The starting design is an antibody Fv set against a bacterial response regulator transcription factor of the LytR/AlgR family, possibly just one domain of it. Its heavy chain (HC) rests on a largely hydrophobic surface of the target, while its light chain (LC) gathers around a neighboring loop. All structures and binding outcomes here are computed, and none is measured in an assay.

Target sequence: MIEALDDYIKIYIKPNPVLTLMTLKNILEKLPSRDFLRVHRSFIVPIHKVEKFSKTKIWIANKEIPIGSSYGTVYDQ

Starting design: VH: QVQLVQSGAEVKKPGSSVKVSCKVSGGTFSNNLINWVRQAPGQGLEWMGRILVILDLTNYAQKFQGRVTITADESTSTAYMELSSLRSEDTAVYYCARGDLEDDEEIWGQGTMVTVSS VL: DIQMTQSPSSLSASVGDRVTITCQASQDVSNYVNWYQHKPGKAPNLLISDADDLETGVPSRFSGSGSGTHFTFTISSLQPEDIATYYCQHNLFSRPYTFGQGTKLEIK

Folding the sequences together gives this model.
Amino acid sequence: MIEALDDYIKIYIKPNPVLTLMTLKNILEKLPSRDFLRVHRSFIVPIHKVEKFSKTKIWIANKEIPIGSSYGTVYDQ
Amino acid sequence: QVQLVQSGAEVKKPGSSVKVSCKVSGGTFSNNLINWVRQAPGQGLEWMGRILVILDLTNYAQKFQGRVTITADESTSTAYMELSSLRSEDTAVYYCARGDLEDDEEIWGQGTMVTVSS
Amino acid sequence: DIQMTQSPSSLSASVGDRVTITCQASQDVSNYVNWYQHKPGKAPNLLISDADDLETGVPSRFSGSGSGTHFTFTISSLQPEDIATYYCQHNLFSRPYTFGQGTKLEIK
């Protein structure tokens, strides 16, 4: 999972997250497009780690991630 | 199954350099975060630095800044750690460890013994 | 760099004992602390992330707690296979990571 935090992105990865000055748009262009979806202006999620989803939310590792109003098509994954 | 295989043991002279390789088999190498950790004989673990492969983004421990260079070659799925200006206190086992953007498992290489002696 | 100080440096205990190891950070690291187990001849093994989050496949007798500058690692009932050196490590964002000096655990 990757989260936008002001001017930075937080990349959730073991053993430790990475924080870097970058945009979700820019990192999405580098990611394997078949494996990652942008679901919100502030969130990119890895598809295979999705535990469940609805039209408005995605659940990953017991976290509830909103699907932004402009991102409704991610439901069709 | 993801595995990390490191290059073999090396004996080096003071003032020279060493370059340890860490080949990752399985998974998607561009998604990897590769950390480098060493342990000198009778000492604790010491973090040296890391690379997030997809961004070619490196971060180094202050102690090694200027002497360590961490790189990744996506065509061979291999990360490298090069330590220059070697001293006897650089004698250690050097480990690589992998995290991944999609897989929550941290996987370690077998370690590489580097001996610095005159 | 942020310093991590473990206590004790070594520890001897009996099978079934409760074992506690502490780690003190020189600066506030929030909950960004990992605990590693390192057995001779093997690679280090991540047991706990984010101070208290047990990694998949790690036995439930291992636990961690703390935030800020004081952290605790506990083995509720020591087993023979738990002989190892244990390390705390901070991973606060944008800072070089550091390990504690280690705690060598032996069985009486």
């Amino acid at each position: 999972m990757i989260e936008a935090l002001d001017d930075y992105i937080k990349i959730y990865i073991k053993p430790n997250p990475v924080l870097t000055l970058m945009t979700l748009k820019n990192i999405l262009e580098k990611l394997p497009s078949r494996d990652f979806l942008r679901v919100h202006r502030s969130f990119i999620v890895p598809i295979h780690k999705v535990e469940k989803f609805s039209k408005t939310k995605i659940w990953i590792a017991n976290k509830e991630i909103p699907i932004g109003s402009s991102y409704g098509t991610v439901y069709d994954q | 199954q993801v595995q990390l295989v490191q290059s073999g043991a090396e004996v080096k002279k003071p003032g020279s350099s060493v370059k340890v390789s860490c080949k990752v088999s399985g998974g998607t190498f561009s998604n990897n975060l590769i950390n480098w950790v060493r342990q000198a004989p009778g000492q604790g673990l010491e973090w040296m630095g890391r690379i997030l492969v997809i961004l070619d983004l490196t971060n180094y421990a202050q102690k090694f800044q200027g002497r360590v260079t961490i790189t990744a070659d996506e065509s061979t799925s291999t990360a490298y750690m090069e330590l220059s200006s070697l001293r006897s206190e650089d004698t250690a086992v050097y480990y690589c460890a992998r995290g991944d953007l999609e897989d929550d498992e941290e996987i370690w290489g077998q370690g590489t013994m580097v001996t610095v002696s005159s | 760099d942020i310093q991590m100080t473990q206590s004790p440096s070594s520890l001897s205990a009996s099978v079934g004992d409760r074992v506690t190891i502490t780690c003190q950070a020189s600066q506030d690291v929030s909950n960004y602390v990992n605990w590693y187990q390192h057995k001779p001849g093997k690679a280090p093994n991540l047991l706990i992330s984010d101070a208290d989050d047990l990694e998949t496949g790690v036995p439930s007798r291992f636990s961690g707690s703390g935030s800020g500058t004081h952290f605790t690692f506990t083995i509720s009932s020591l087993q023979p296979e738990d002989i190892a050196t244990y390390y705390c490590q901070h991973n606060l964002f944008s800072r070089p990571y550091t390990f504690g000096q280690g705690t060598k655990l032996e069985i009486k």

Numbering runs sequentially along each chain, and residues without an HC or LC label belong to the target. HC L33 and HC L101 meet at I13, with the former also touching V18 and the latter F36. HC I54 and HC L55 lie against the helix bearing K30. At the polar edge, HC E102 hydrogen-bonds to H48 and HC D104 forms a salt bridge with K49. The light chain holds the loop from K14 to P17, partly through a salt bridge between LC E55 and K14. Each step is compared with the baseline, meaning the best design so far.

We begin with LC F93->N, which the model reckons a stronger binder than the baseline. The phenylalanine, in CDR-L3, lies against K10, P17 and L19, whereas the asparagine only grazes K10 and P17. Nearby, LC N91 gains a hydrogen bond to the backbone of P15. Removing the ring may let the loop settle better, so more contact is not automatically preferable. The replacement is carried forward.

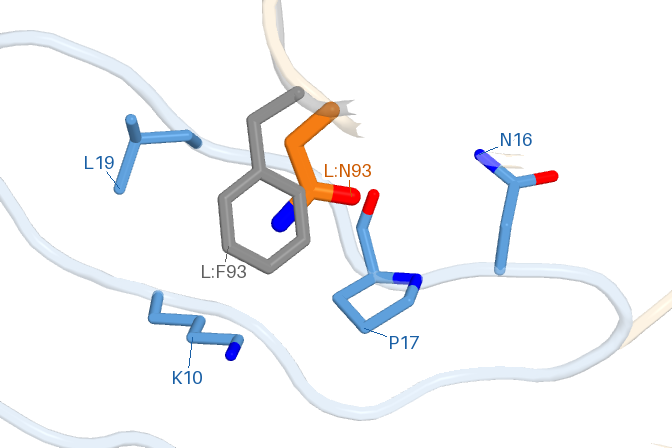
LC F93->N near K10, N16, P17 and L19, with the old side chain gray, the new one orange and target residues blue. These views use one predicted model apiece and draw its polar contacts as dashes; the description keeps to bonds found in a majority of the models.

The next step pairs HC I54->A with HC E102->Q, and modeling suggests a large loss of affinity. Alanine removes most of the side chain that covers K30 and L31. Glutamine removes a negative charge close to D35, but also alters the group bonded to H48. The model cannot place this variant with confidence, so we have no new contacts to read and cannot divide the blame. Neither replacement is kept.

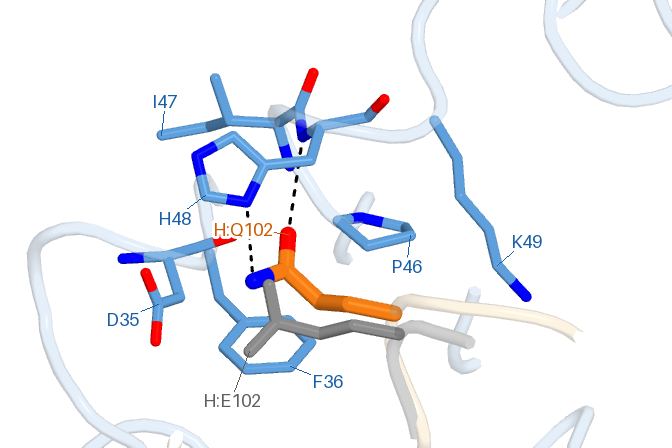
HC E102->Q with D35, F36, P46, H48 and K49 of the target.

For HC I54->F, the predicted result is about equivalent to the baseline. The ring keeps the isoleucine's contacts with K30 and L31 and extends to I27 and P32. Elsewhere, LC Y97 trades its hydrogen bond to N16 for one to the P17 backbone, which HC R50 also engages. This CDR-H2 site seems to have room for a larger hydrophobe without rewarding it, and isoleucine stays.

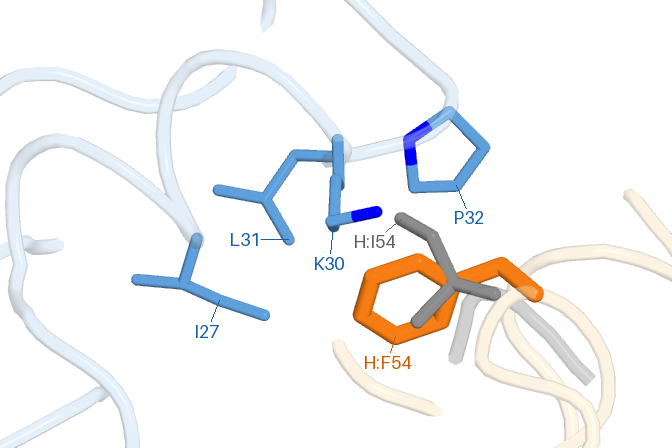
HC I54->F beside I27, K30, L31 and P32.

HC L101->V is probably a far worse binder. Valine still touches I13 and F36, as leucine does, but its neighbor HC E102 loses its hydrogen bonds to H48. A shorter side chain that branches close to the backbone may shift CDR-H3 enough to spoil that polar anchor. We retain leucine.

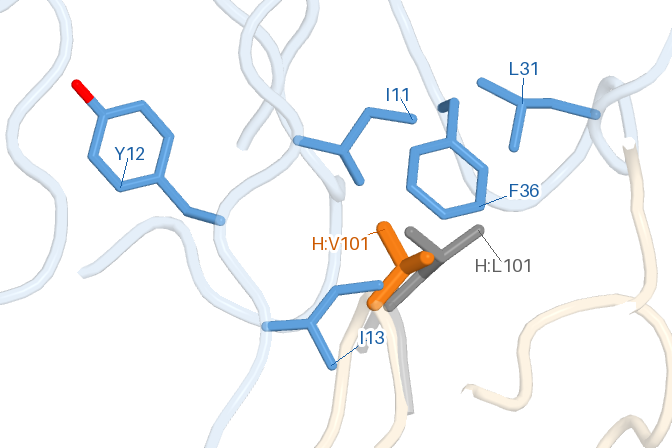
HC L101->V among I11, I13, L31 and F36.

In the HC L52->A variant, the computed binding is much weaker than in the baseline. This leucine in CDR-H2 only brushes I11, I13 and V18, and alanine keeps just a faint touch on V18. HC L55 also leaves K30 and picks up T20. A plausible inference is that the leucine fills space and supports its loop despite making little direct contact. It remains in place.

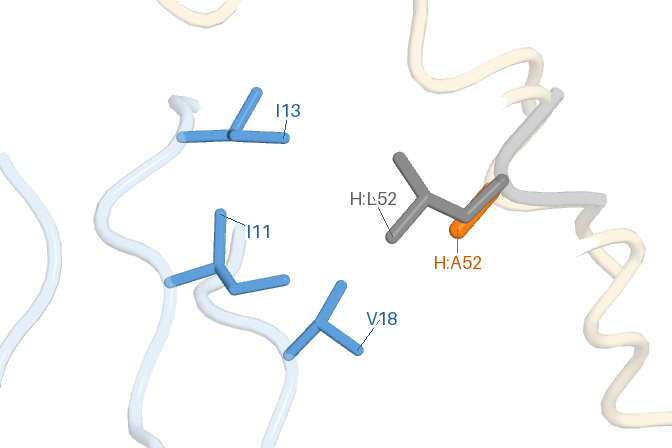
HC L52->A facing I11, I13 and V18.

Now take HC L55->I together with LC N91->Y. By the model's reckoning, this variant binds more strongly than the baseline. The isoleucine preserves contact with M22 and K30 and adds I27. The tyrosine gives up the asparagine's hydrogen bond to the P15 backbone, but rests on P17 as well as N16. Aromatic rings often sit well against proline, although we cannot tell which replacement supplies the gain. Both enter the baseline.

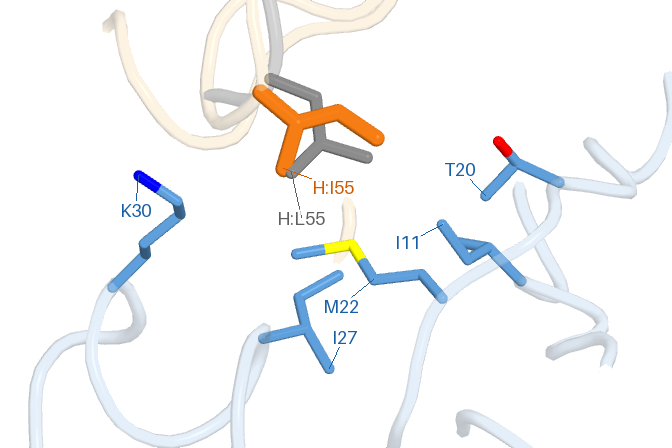
HC L55->I with T20, M22, I27 and K30.

Combining HC I54->F with LC S49->D gives a predicted loss of affinity. The phenylalanine again spreads over I27, K30, L31 and P32, while HC I55 loses M22. At the light-chain framework site, a hydrogen bond to K14 becomes a salt bridge, though burying another acid near the same lysine as LC E55 could be costly. It is tempting to blame the aspartate, since phenylalanine alone was neutral, but that was before its neighbor became isoleucine. The cause stays open and both are dropped.

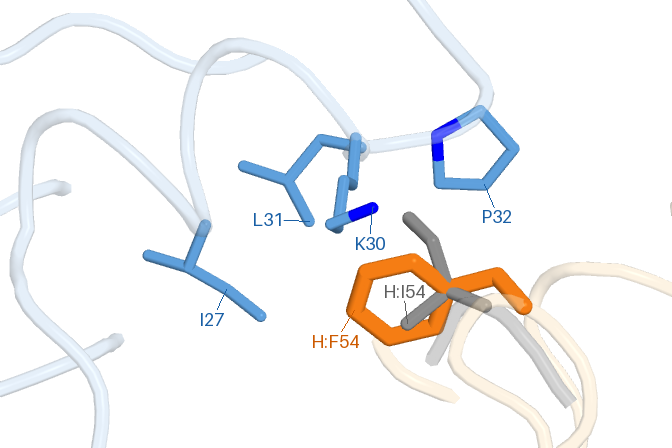
HC I54->F against I27, K30, L31 and P32.

With HC L33->I, the prediction comes out worse than the baseline. Leucine at this CDR-H1 position spans I13 and V18, while isoleucine reaches only I13. The two side chains are isomers, so the difference points to shape, with leucine carrying its branch farther from the backbone. We keep leucine.

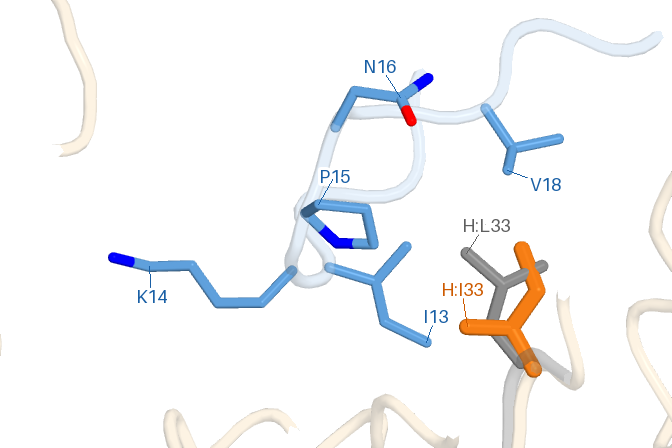
HC L33->I near I13, P15 and V18.

LC S49->Y is likely to be a much poorer binder. The serine's hydrogen bond to K14 gives way to a ring lying against that lysine, and HC D104 picks up a backbone hydrogen bond to it. These new contacts evidently do not compensate. A small, neutral hydroxyl group may suit this site best, which would also fit the aspartate result. Serine stays.

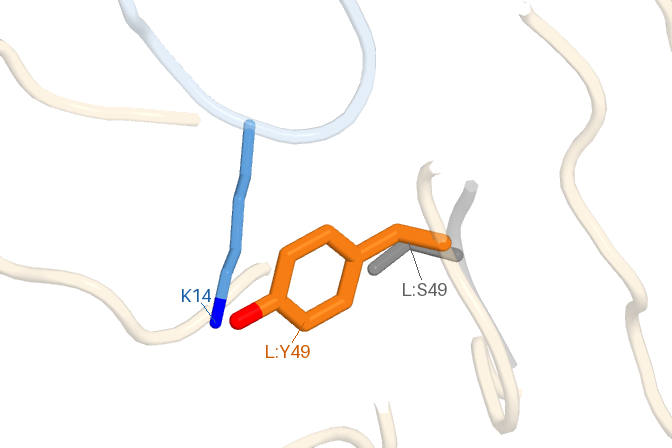
LC S49->Y next to K14.

In the HC G99->Y variant, the predicted association is far weaker. The glycine, in CDR-H3, sits at the edge of contact with I13 and K14, and the tyrosine variant yields no reliable binding arrangement. There may be no room for a ring, or the loop may need glycine's backbone freedom. The baseline is unchanged.

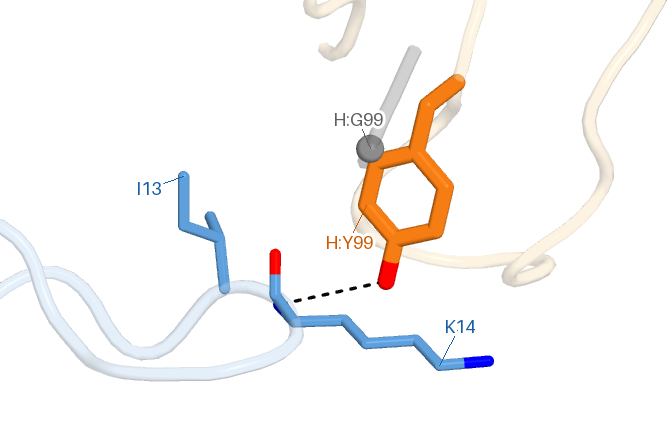
HC G99->Y alongside I13 and K14.

The model rates HC N31->Y a stronger binder than the baseline. Asparagine at this CDR-H1 position makes only glancing contact with I13, P32 and F36. Tyrosine settles against P32, D35 and F36 and hydrogen-bonds to D35. Its ring appears to cover nonpolar surface that the shorter residue leaves unused, and we carry it forward.

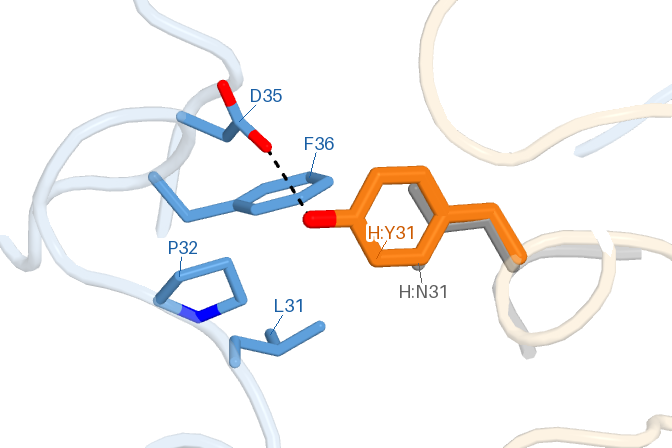
HC N31->Y with L31, P32, D35 and F36.

On making HC L33->V, modeling suggests that affinity falls sharply. Like isoleucine, valine retains I13 and loses V18, and a new contact between HC D104 and K14 does not rescue it. Both residues branch early, and the smaller one fares worse, which supports the idea that this site needs leucine's reach. Leucine is retained.

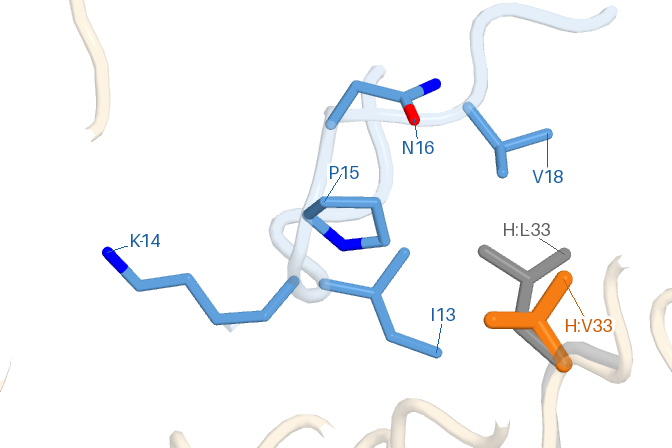
HC L33->V near I13, P15 and V18.

HC Y31->L is predicted to be on a par with the baseline. Leucine holds on to P32 and F36 but loses D35, hydrogen bond included, while HC L101 gains contact with I11. This refines our reading of the tyrosine: covering the proline and phenylalanine probably matters more than bonding to the aspartate. With no clear gain, tyrosine stays.

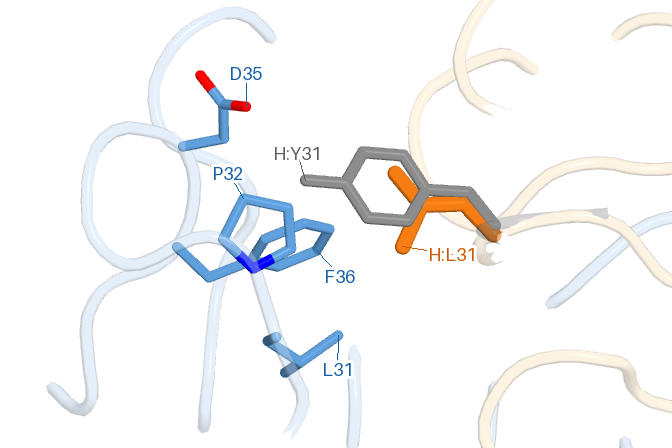
HC Y31->L beside P32, D35 and F36.

HC N35->Y probably makes a worse binder. The asparagine in CDR-H1 scarcely reaches P15, and tyrosine makes firm contact with it. However, HC E106 and LC L46 both lose their hold on that proline. The ring seems to displace existing partners, so the replacement is set aside.

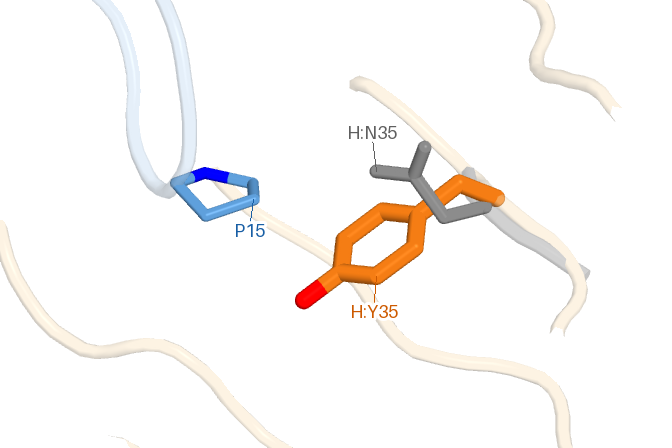
HC N35->Y next to P15.

With HC R50->L and LC Y91->H together, computed binding is about as strong as in the baseline. The arginine skims N16, P17 and V18, and the leucine skims only N16. Histidine lies on N16 and P17 just as tyrosine does, while HC N35 gains a hydrogen bond to N16. Either ring appears to fit, though opposing effects of the two replacements could cancel. Neither is adopted.

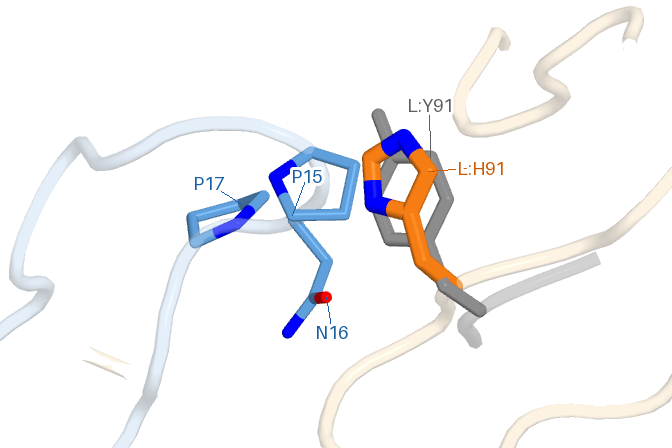
LC Y91->H with P15, N16 and P17.

HC D100->G is, by the model's reckoning, a weaker binder than the baseline. Both residues make only marginal contact with I13, and LC N93 gains contact with L19, so the contacts do not explain the loss. A second consecutive glycine might make CDR-H3 too flexible. Aspartate stays.

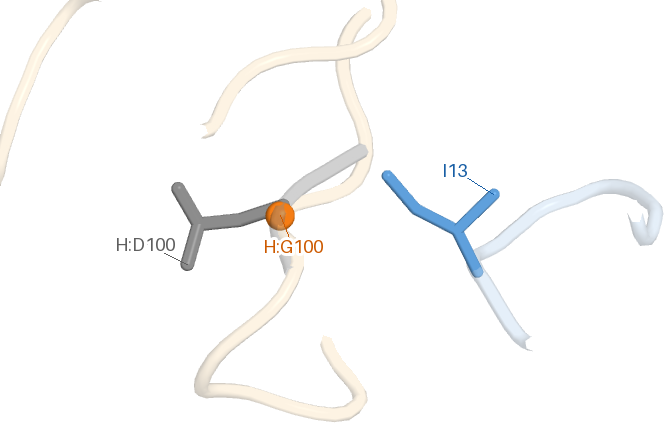
HC D100->G near I13.

The best design overall therefore carries HC N31->Y, HC L55->I, LC N91->Y and LC F93->N. It is predicted to bind far better than the starting design, with moderate confidence in the modeled interface.

Final design: VH: QVQLVQSGAEVKKPGSSVKVSCKVSGGTFSYNLINWVRQAPGQGLEWMGRILVIIDLTNYAQKFQGRVTITADESTSTAYMELSSLRSEDTAVYYCARGDLEDDEEIWGQGTMVTVSS VL: DIQMTQSPSSLSASVGDRVTITCQASQDVSNYVNWYQHKPGKAPNLLISDADDLETGVPSRFSGSGSGTHFTFTISSLQPEDIATYYCQHYLNSRPYTFGQGTKLEIK

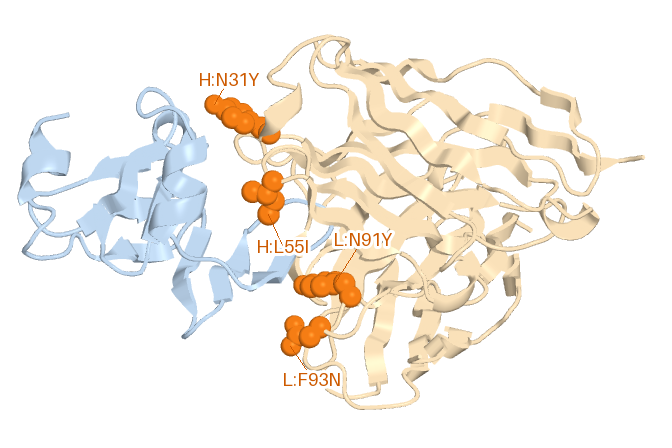
The whole final complex, with the target pale blue, the binder pale orange and side chains that differ from the start shown as orange spheres.

For this target, the predictions favor well-fitted hydrophobic side chains around I13, V18 and F36: leucine at HC 33, HC 52 and HC 101, and tyrosine or leucine at HC 31 to cover P32 and F36. Along M22, K30 and L31, they favor retaining hydrophobic bulk, supplied here by isoleucine at HC 54 and HC 55. The loop from K14 to P17 accepts a ring at LC 91, and asparagine is preferred over phenylalanine at LC 93.

The favored design also preserves its polar contacts, with HC E102 on H48, HC D104 on K49, LC N34 on the P15 backbone, and LC S49 and LC E55 on K14. The predictions argue against shortening the central leucines or swapping them for early-branching residues, against placing tyrosine at HC 35, HC 99 or LC 49, and against reducing HC D100 to glycine.